Nanobody design against a DUF5615 domain-containing protein

The site on this DUF5615 domain-containing protein from Gammaproteobacteria posed a problem of mixed chemistry. Its helices placed leucines among arginines, an aspartate and small polar residues, so a binder had to cover nonpolar surface without stranding the charges beside it. All structures and outcomes here were computed, with effects on binding inferred from predicted complexes rather than measured.

Target sequence: MKLLLDENLSPRLPALLGDLYPGSQQVEQAGLRGATDSVVWEYAKSGGYVLVSKDNDFRQRSFQYGAPPKVVWLSVGNGGTSLILRLLRASRDEIEAFVAMPEAALLILSARPSHDANQG

Starting nanobody (VHH): QVQLVESGGGLVQAGGSLRLSCAASGSIFSIVIMGWYRQAPGKQRELVAAIYSTGSTKYADSVKGRFTISRDNAKNTVYLQMNSLKPGDTAVYYCNLLDLGGDILEDYWGQGTQVTVSS

Modelled complex:
């Protein structure tokens, strides 16, 4: 399964995920820099991508239109690339199971930045 | 903190072979990728070979079929077997390790080892 990573996710992620999600792209690498959410949506649909985003618009589109594309929505707040990489690598089996379900359109993945105990 | 110790570089005639080793030590959490880059004088550093934590490998087109990356997970050591060496393979070869500890991604580099291929 291949991911289309939304514009606000790091363009480093496809290479860092190349073993688990071969063929993945980030929207700028796909030539979609500055494209509307509608254009990105149709690209993911026609290309057979799983659309990965932290943008609420794609979550709302998934509720409205269903799959395809299947959407993995990241509930990560201000979490950076490291958190997103860990989440996507750790969730490989969960995403695979989600993609295999014909009626499932949206998967929400949550993670928080790590905290040391007893933070001031 | 992670330290990378490279070995196996040197001078070799064209057509020969070398085996590079890179041993990682220190506070390693979860290695995502280990690999080899090279930089010839006046050129940009380029990827030669990488091996993911899953065992998947990636190679530069210029070395496919001649170089083989492998890893000993028990020793956190990566190897580059370089066969059919050409003068164009002359470069400083750097070991690289990408470790994901907690939610912090750490990028570690070795000091480099010179590989010189003479005709």
């Amino acid at each position: 399964m291949k991911l289309l990573l939304d514009e606000n996710l790091s363009p480093r992620l496809p290479a860092l995920l190349g073993d688990l999600y071969p063929g993945s792209q980030q929207v700028e690498q796909a030539g979609l820099r500055g494209a509307t959410d509608s254009v990105v949506w149709e690209y993911a649909k026609s290309g057979g991508y799983v659309l990965v985003s932290k943008d609420n618009d794609f979550r709302q589109r998934s509720f409205q239109y269903g799959a395809p594309p299947k959407v993995v929505w990241l509930s990560v707040g201000n979490g950076g690339t490291s958190l997103i990489l860990r989440l996507l690598r750790a969730s490989r089996d969960e995403i695979e199971a989600f993609v295999a379900m014909p009626e499932a359109a949206l998967l929400i993945l949550s993670a928080r930045p790590s905290h040391d105990a007893n933070q001031g | 903190q992670v330290q990378l110790v490279e070995s196996g570089g040197g001078l070799v005639q064209a057509g020969g072979s070398l085996r590079l080793s890179c041993a990682a030590s220190g506070s390693i959490f979860s290695i995502v990728i280990m690999g080899w880059y090279r930089q010839a004088p006046g050129k940009q550093r380029e990827l030669v070979a990488a091996i993911y934590s899953t065992g998947s490998t990636k190679y530069a087109d210029s070395v496919k079929g001649r170089f083989t990356i492998s890893r000993d997970n028990a020793k956190n050591t990566v190897y580059l077997q370089m066969n059919s060496l050409k003068p164009g393979d002359t470069a400083v070869y750097y070991c690289n390790l990408l470790d994901l500890g907690g939610d912090i991604l750490e990028d570690y580099w070795g000091q480099g080892t010179q590989v010189t291929v003479s005709s």

Numbering was sequential along each chain and followed no antibody scheme. A script chose the changes, all in the binder, and each variant was built on and compared with the baseline, the best design up to that point.

At the start, binder I33 (CDR1) and L98 (CDR3) lay against target L16. The binder's CDR2 met target A15, G18, D19 and R89, while the rest of its CDR3 contacts were with target S82, L85 and R86.

1. L to P at position 105 would, on this prediction, make binding much weaker. The CDR3 leucine had rested against target L85, and with proline the complex could not be modelled reliably. Proline has a shorter reach and restricts the backbone, so it may have both removed a nonpolar contact and distorted the loop. The baseline was kept.

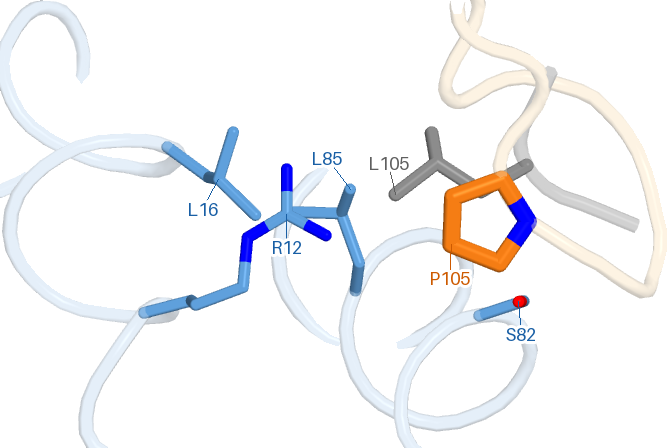
L to P at position 105, laid onto the earlier design's pose near target R12, L16, S82 and L85, with the old side chain gray, the new one orange and target residues blue. In every panel, a dashed line is a polar contact in that particular model; the description keeps to bonds found in a majority of the models.

2. With S to R at position 56 and D to P at position 103, the binder's predicted hold on the target loosened sharply, and neither change was kept. Binder S56 in CDR2 had touched target D19, and the backbone of D103 in CDR3 had hydrogen bonded to target S82. The variant had no dependable placement. Arginine might have crowded its site or proline might have bent the loop, but the two effects could not be separated.

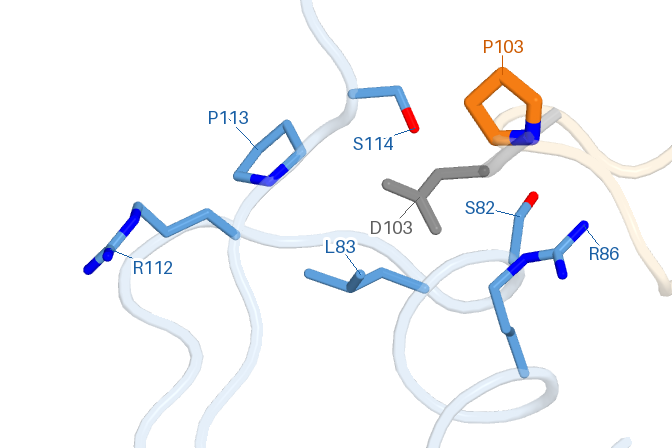
D to P at position 103, laid onto the earlier design's pose near target S82, L83 and R86.

3. What V to Y at position 32 and L to A at position 100 produced was far weaker predicted binding. Binder V32 in CDR1 had only grazed target L16 and R89, whereas L100 in CDR3 had packed against target S82 and L85. No convincing complex emerged. Added bulk at the first position or lost nonpolar surface at the second could each have been responsible, and the baseline stood.

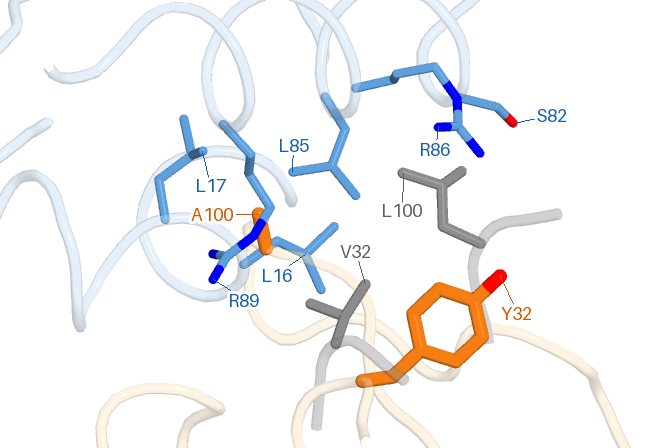
L to A at position 100 and V to Y at position 32, laid onto the earlier design's pose near target L16, S82, L85 and R89.

4. S to A at position 56 with K to I at position 58, both in CDR2, was predicted to weaken binding. Alanine kept the contact with target D19, and neither residue at position 58 touched the target consistently. Elsewhere, binder S53 lost its hydrogen bond to target R89, and binder L100 came away from target L85. Any harm was therefore probably indirect. The pair was discarded.

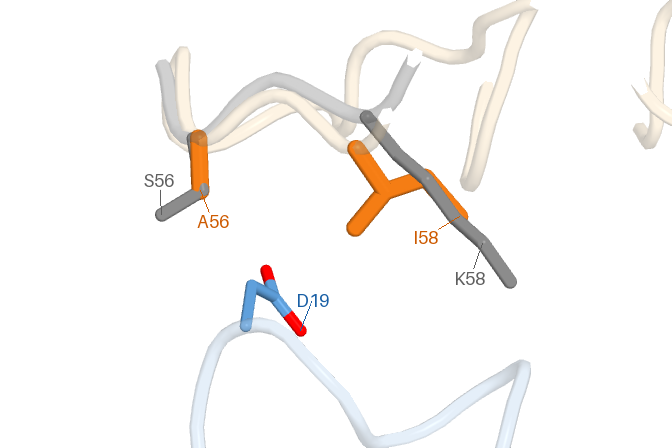
S to A at position 56 and K to I at position 58, shown with target D19.

5. With S to A at position 56 and L to W at position 98, the modelled hold tightened. Binder L98 had contacted target L16, and tryptophan reached both L16 and R12. Its broad ring plausibly suited a leucine beside an arginine, since it can lie against either. Binder A56 stayed against target D19 and L105 gained contact with target S82, while I33 eased off target L16 and S53 lost its bond to target R89. The contacts pointed toward tryptophan as the source of the gain, although it was not tested alone. This variant became the baseline.

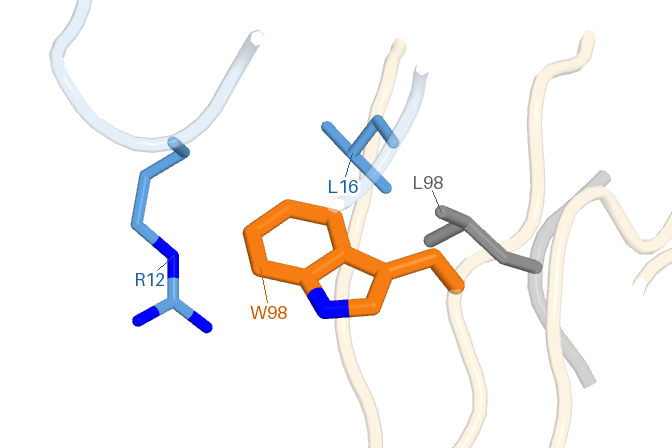
L to W at position 98, shown with target R12 and L16.

6. What I to M at position 104 produced was tighter predicted binding, and the change was carried forward. Both side chains at this CDR3 position merely brushed target S82, so direct contact did not explain the gain. However, the backbone of binder G101 formed a hydrogen bond to target R86, and binder L105 reached target L16. Replacing a branched side chain with a flexible one may have let the loop settle more closely.

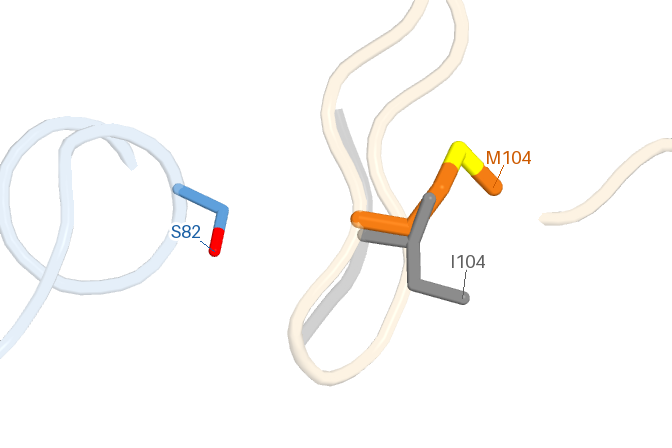
I to M at position 104, shown with target S82.

7. T to Y at position 54 would, by this calculation, make binding much weaker. The CDR2 threonine had both packed against target D19 and hydrogen bonded to it, and with tyrosine the binder's position became uncertain. Tyrosine also has a hydroxyl, but carries it at the far end of a ring, probably too far out to serve the same aspartate. Threonine was retained.

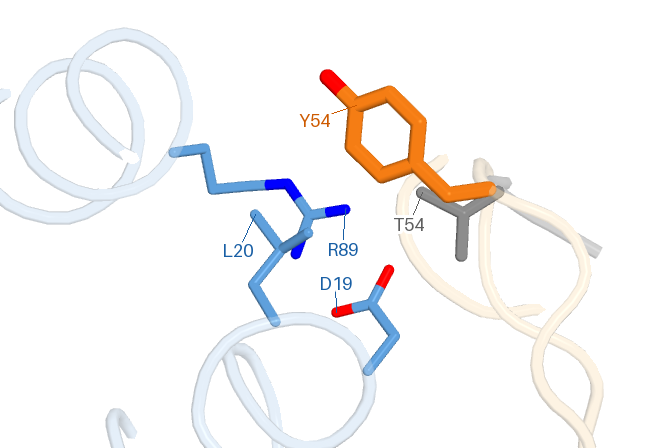
T to Y at position 54, shown with target D19, L20 and R89.

8. With Y to R at position 52, the expected hold loosened greatly. This CDR2 tyrosine had lain over target G18 and D19 and hydrogen bonded to the backbone of target A15. The arginine variant yielded no trustworthy complex, despite the nearby negative charge. A flat ring probably suited the surface that glycine leaves exposed better than a flexible, charged chain did. The baseline was unchanged.

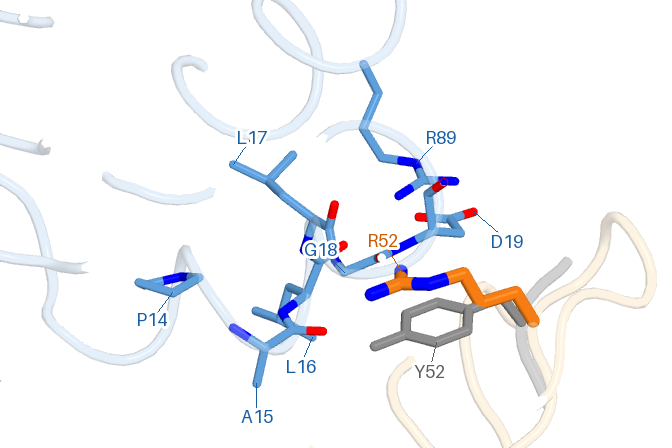
Y to R at position 52, laid onto the earlier design's pose near target A15, G18 and D19.

9. W to L at position 98 and G to S at position 101 together produced far weaker predicted binding. The restored leucine kept target L16 but lost R12, and serine lacked the backbone bond that glycine had made to target R86. Binder L105 also left target L16. Renewed packing of binder I33 on target L16 and a salt bridge from binder D107 to target R12 apparently did not compensate. Either change could have caused the decline, and both were dropped.

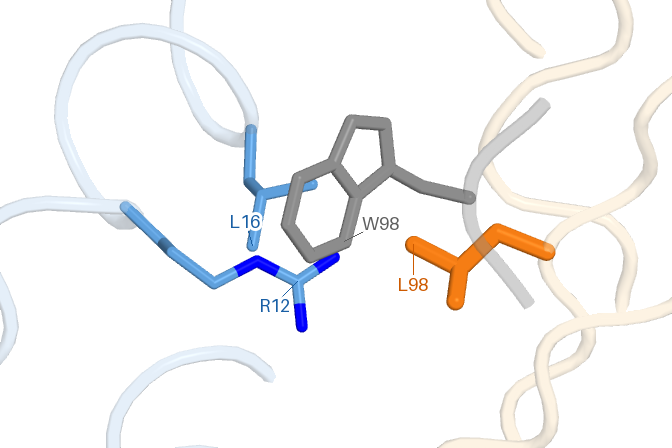
W to L at position 98, shown with target R12 and L16.

10. T to R at position 54 was predicted to make binding weaker. Arginine might have paired with target D19, but it only skimmed D19 and R89, and threonine's hydrogen bond was gone. Binder V32 gained contact with target L16, while binder G101 lost its bond to target R86. As with tyrosine, the side chain seemed too long to replace a short, well-placed hydroxyl. The baseline was kept.

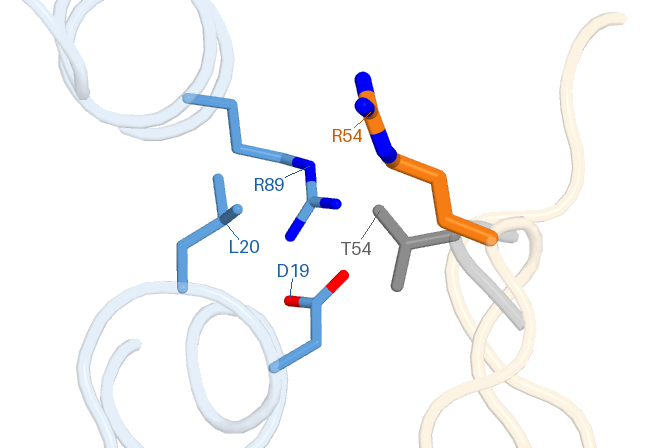
T to R at position 54, shown with target D19, L20 and R89.

11. With I to M at position 33, the computed hold loosened sharply. In the baseline, this CDR1 isoleucine made only glancing contact with target A15 and L16, yet the methionine variant could not be placed with confidence. Such light contacts did not account for so large a loss, though the longer, unbranched chain may have fitted poorly. The change was not adopted.

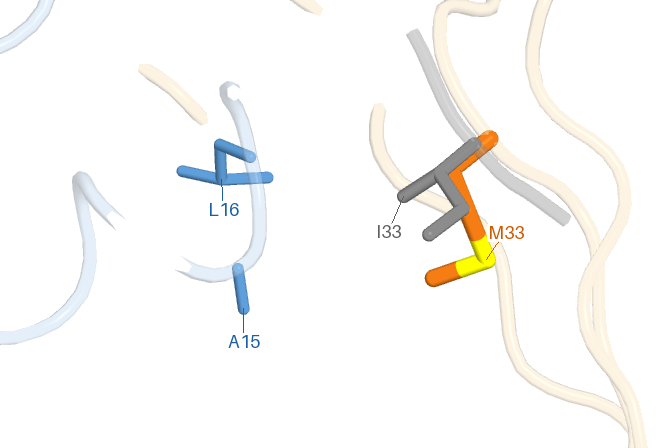
I to M at position 33, laid onto the earlier design's pose near target A15 and L16.

12. What T to L at position 54 and W to R at position 98 produced was much weaker predicted binding, with no reliable binding arrangement. Leucine could not supply threonine's hydrogen bond to target D19. Arginine removed the ring that had covered target R12 and L16, and may have been repelled by R12. Either could have been enough, and the baseline stood.

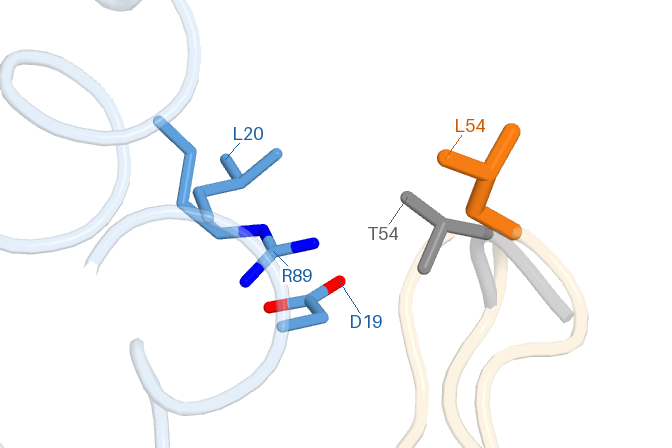
T to L at position 54, laid onto the earlier design's pose near target D19, L20 and R89.

13. V to F at position 32 would, on this prediction, weaken binding greatly. The valine had by now settled against target R89, and phenylalanine left the complex poorly defined. This single change suggested that there was little room for a ring here, consistent with the tyrosine in variant 3. Valine stayed.

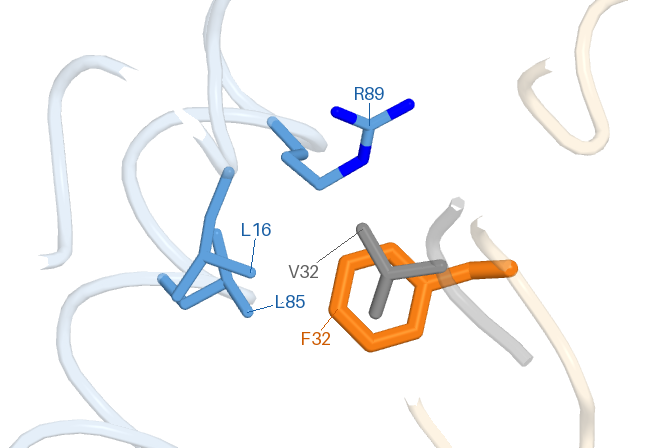
V to F at position 32, shown with target L16, L85 and R89.

14. With Y to S at position 52 and G to S at position 101, the predicted hold became far looser, and no credible complex was found. Serine at position 52 was probably too short to cover target G18 and D19 or reach the backbone of target A15. Serine at position 101 may have disfavored the loop shape that let glycine bond to target R86. Their contributions were not separated, and neither was kept.

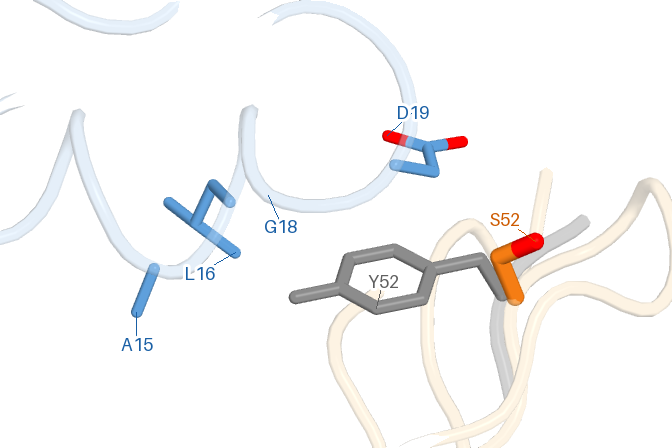
Y to S at position 52, laid onto the earlier design's pose near target A15, G18 and D19.

15. I to L at position 33 and G to P at position 102 produced tighter predicted binding. Leucine packed against target L16, which isoleucine had only grazed, and binder Y52 gained contact with L16 as well. Proline preserved glycine's backbone hydrogen bond to target R86, presumably through its carbonyl, and may have stiffened CDR3 in a useful shape. Binder D103 lost its backbone bond to target S82. Neither change could be credited alone, and both entered the baseline.

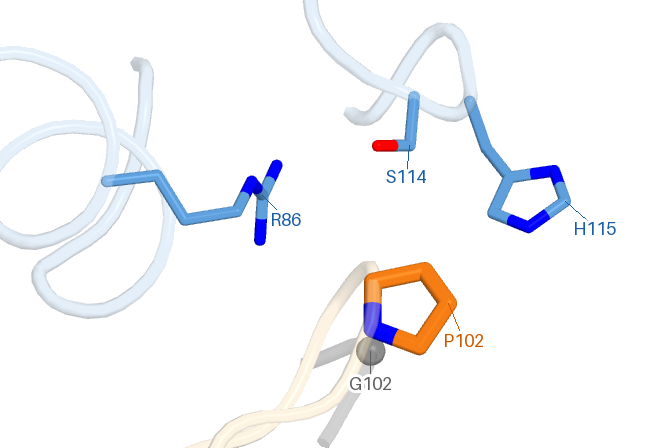
G to P at position 102, shown with target R86, S114 and H115.

16. V to T at position 32 with L to Q at position 100 was predicted to make binding much weaker. Threonine made only faint contact with target L16 and R89, whereas valine had packed on R89. Binder L100 had lain against target S82, L85 and R86. Glutamine kept L85 and hydrogen bonded to the backbone of S82, and the backbone of binder G101 also bonded to S82. The new polar contacts apparently did not repay the lost nonpolar packing, and the pair was discarded.

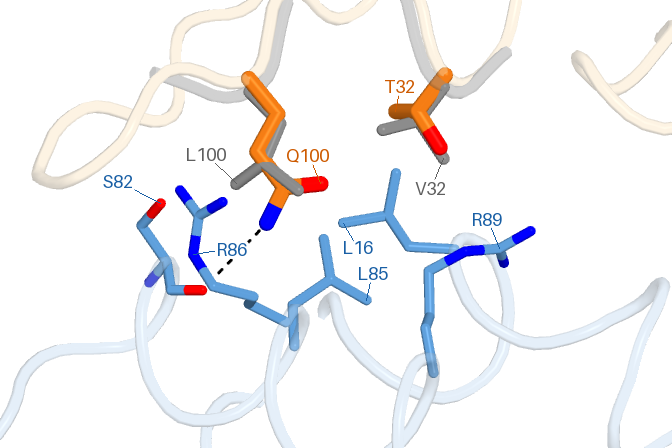
L to Q at position 100 and V to T at position 32, shown with target L16, S82, L85, R86 and R89.

The best design overall was variant 15, which had a confidently modelled interface and far stronger predicted binding than the start. It carried I to L at position 33, S to A at position 56, L to W at position 98, G to P at position 102 and I to M at position 104.

Final sequence: QVQLVESGGGLVQAGGSLRLSCAASGSIFSIVLMGWYRQAPGKQRELVAAIYSTGATKYADSVKGRFTISRDNAKNTVYLQMNSLKPGDTAVYYCNLWDLGPDMLEDYWGQGTQVTVSS

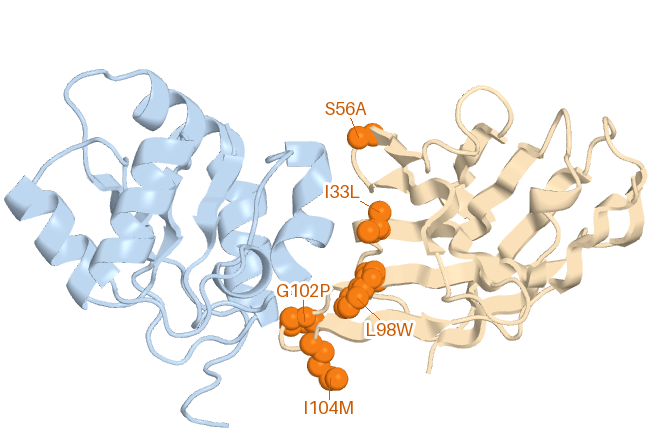
The whole final complex, with the target pale blue, the binder pale orange and the side chains that differ from the start as orange spheres.

For this target, the predictions favored nonpolar cover over its leucines, edged with a few precisely placed hydrogen bonds. Binder L33, Y52, W98 and L105 gathered around target L16, with the large ring at position 98 extending to target R12. Leucines at binder positions 100 and 105 covered target S82 and L85. Around target D19, the preferred arrangement was tyrosine at binder position 52, whose reach included the backbone of target A15, a short hydroxyl side chain at 54 and a small residue at 56. Target R86 was met by the backbone of binder G101 and P102, and target R89 by the compact, nonpolar V32. Methionine was favored over isoleucine at binder position 104, apparently indirectly.

The predictions argued against a ring at binder position 32, methionine at 33, arginine at 52, bulky residues at 54 and proline at 105. Variants with a smaller or polar residue at 100, serine at 101, proline at 103 or the tryptophan at 98 removed also fared poorly, though always alongside another change. No added arginine improved predicted binding, even beside target D19, so shape and fit appeared to matter more than opposite charge.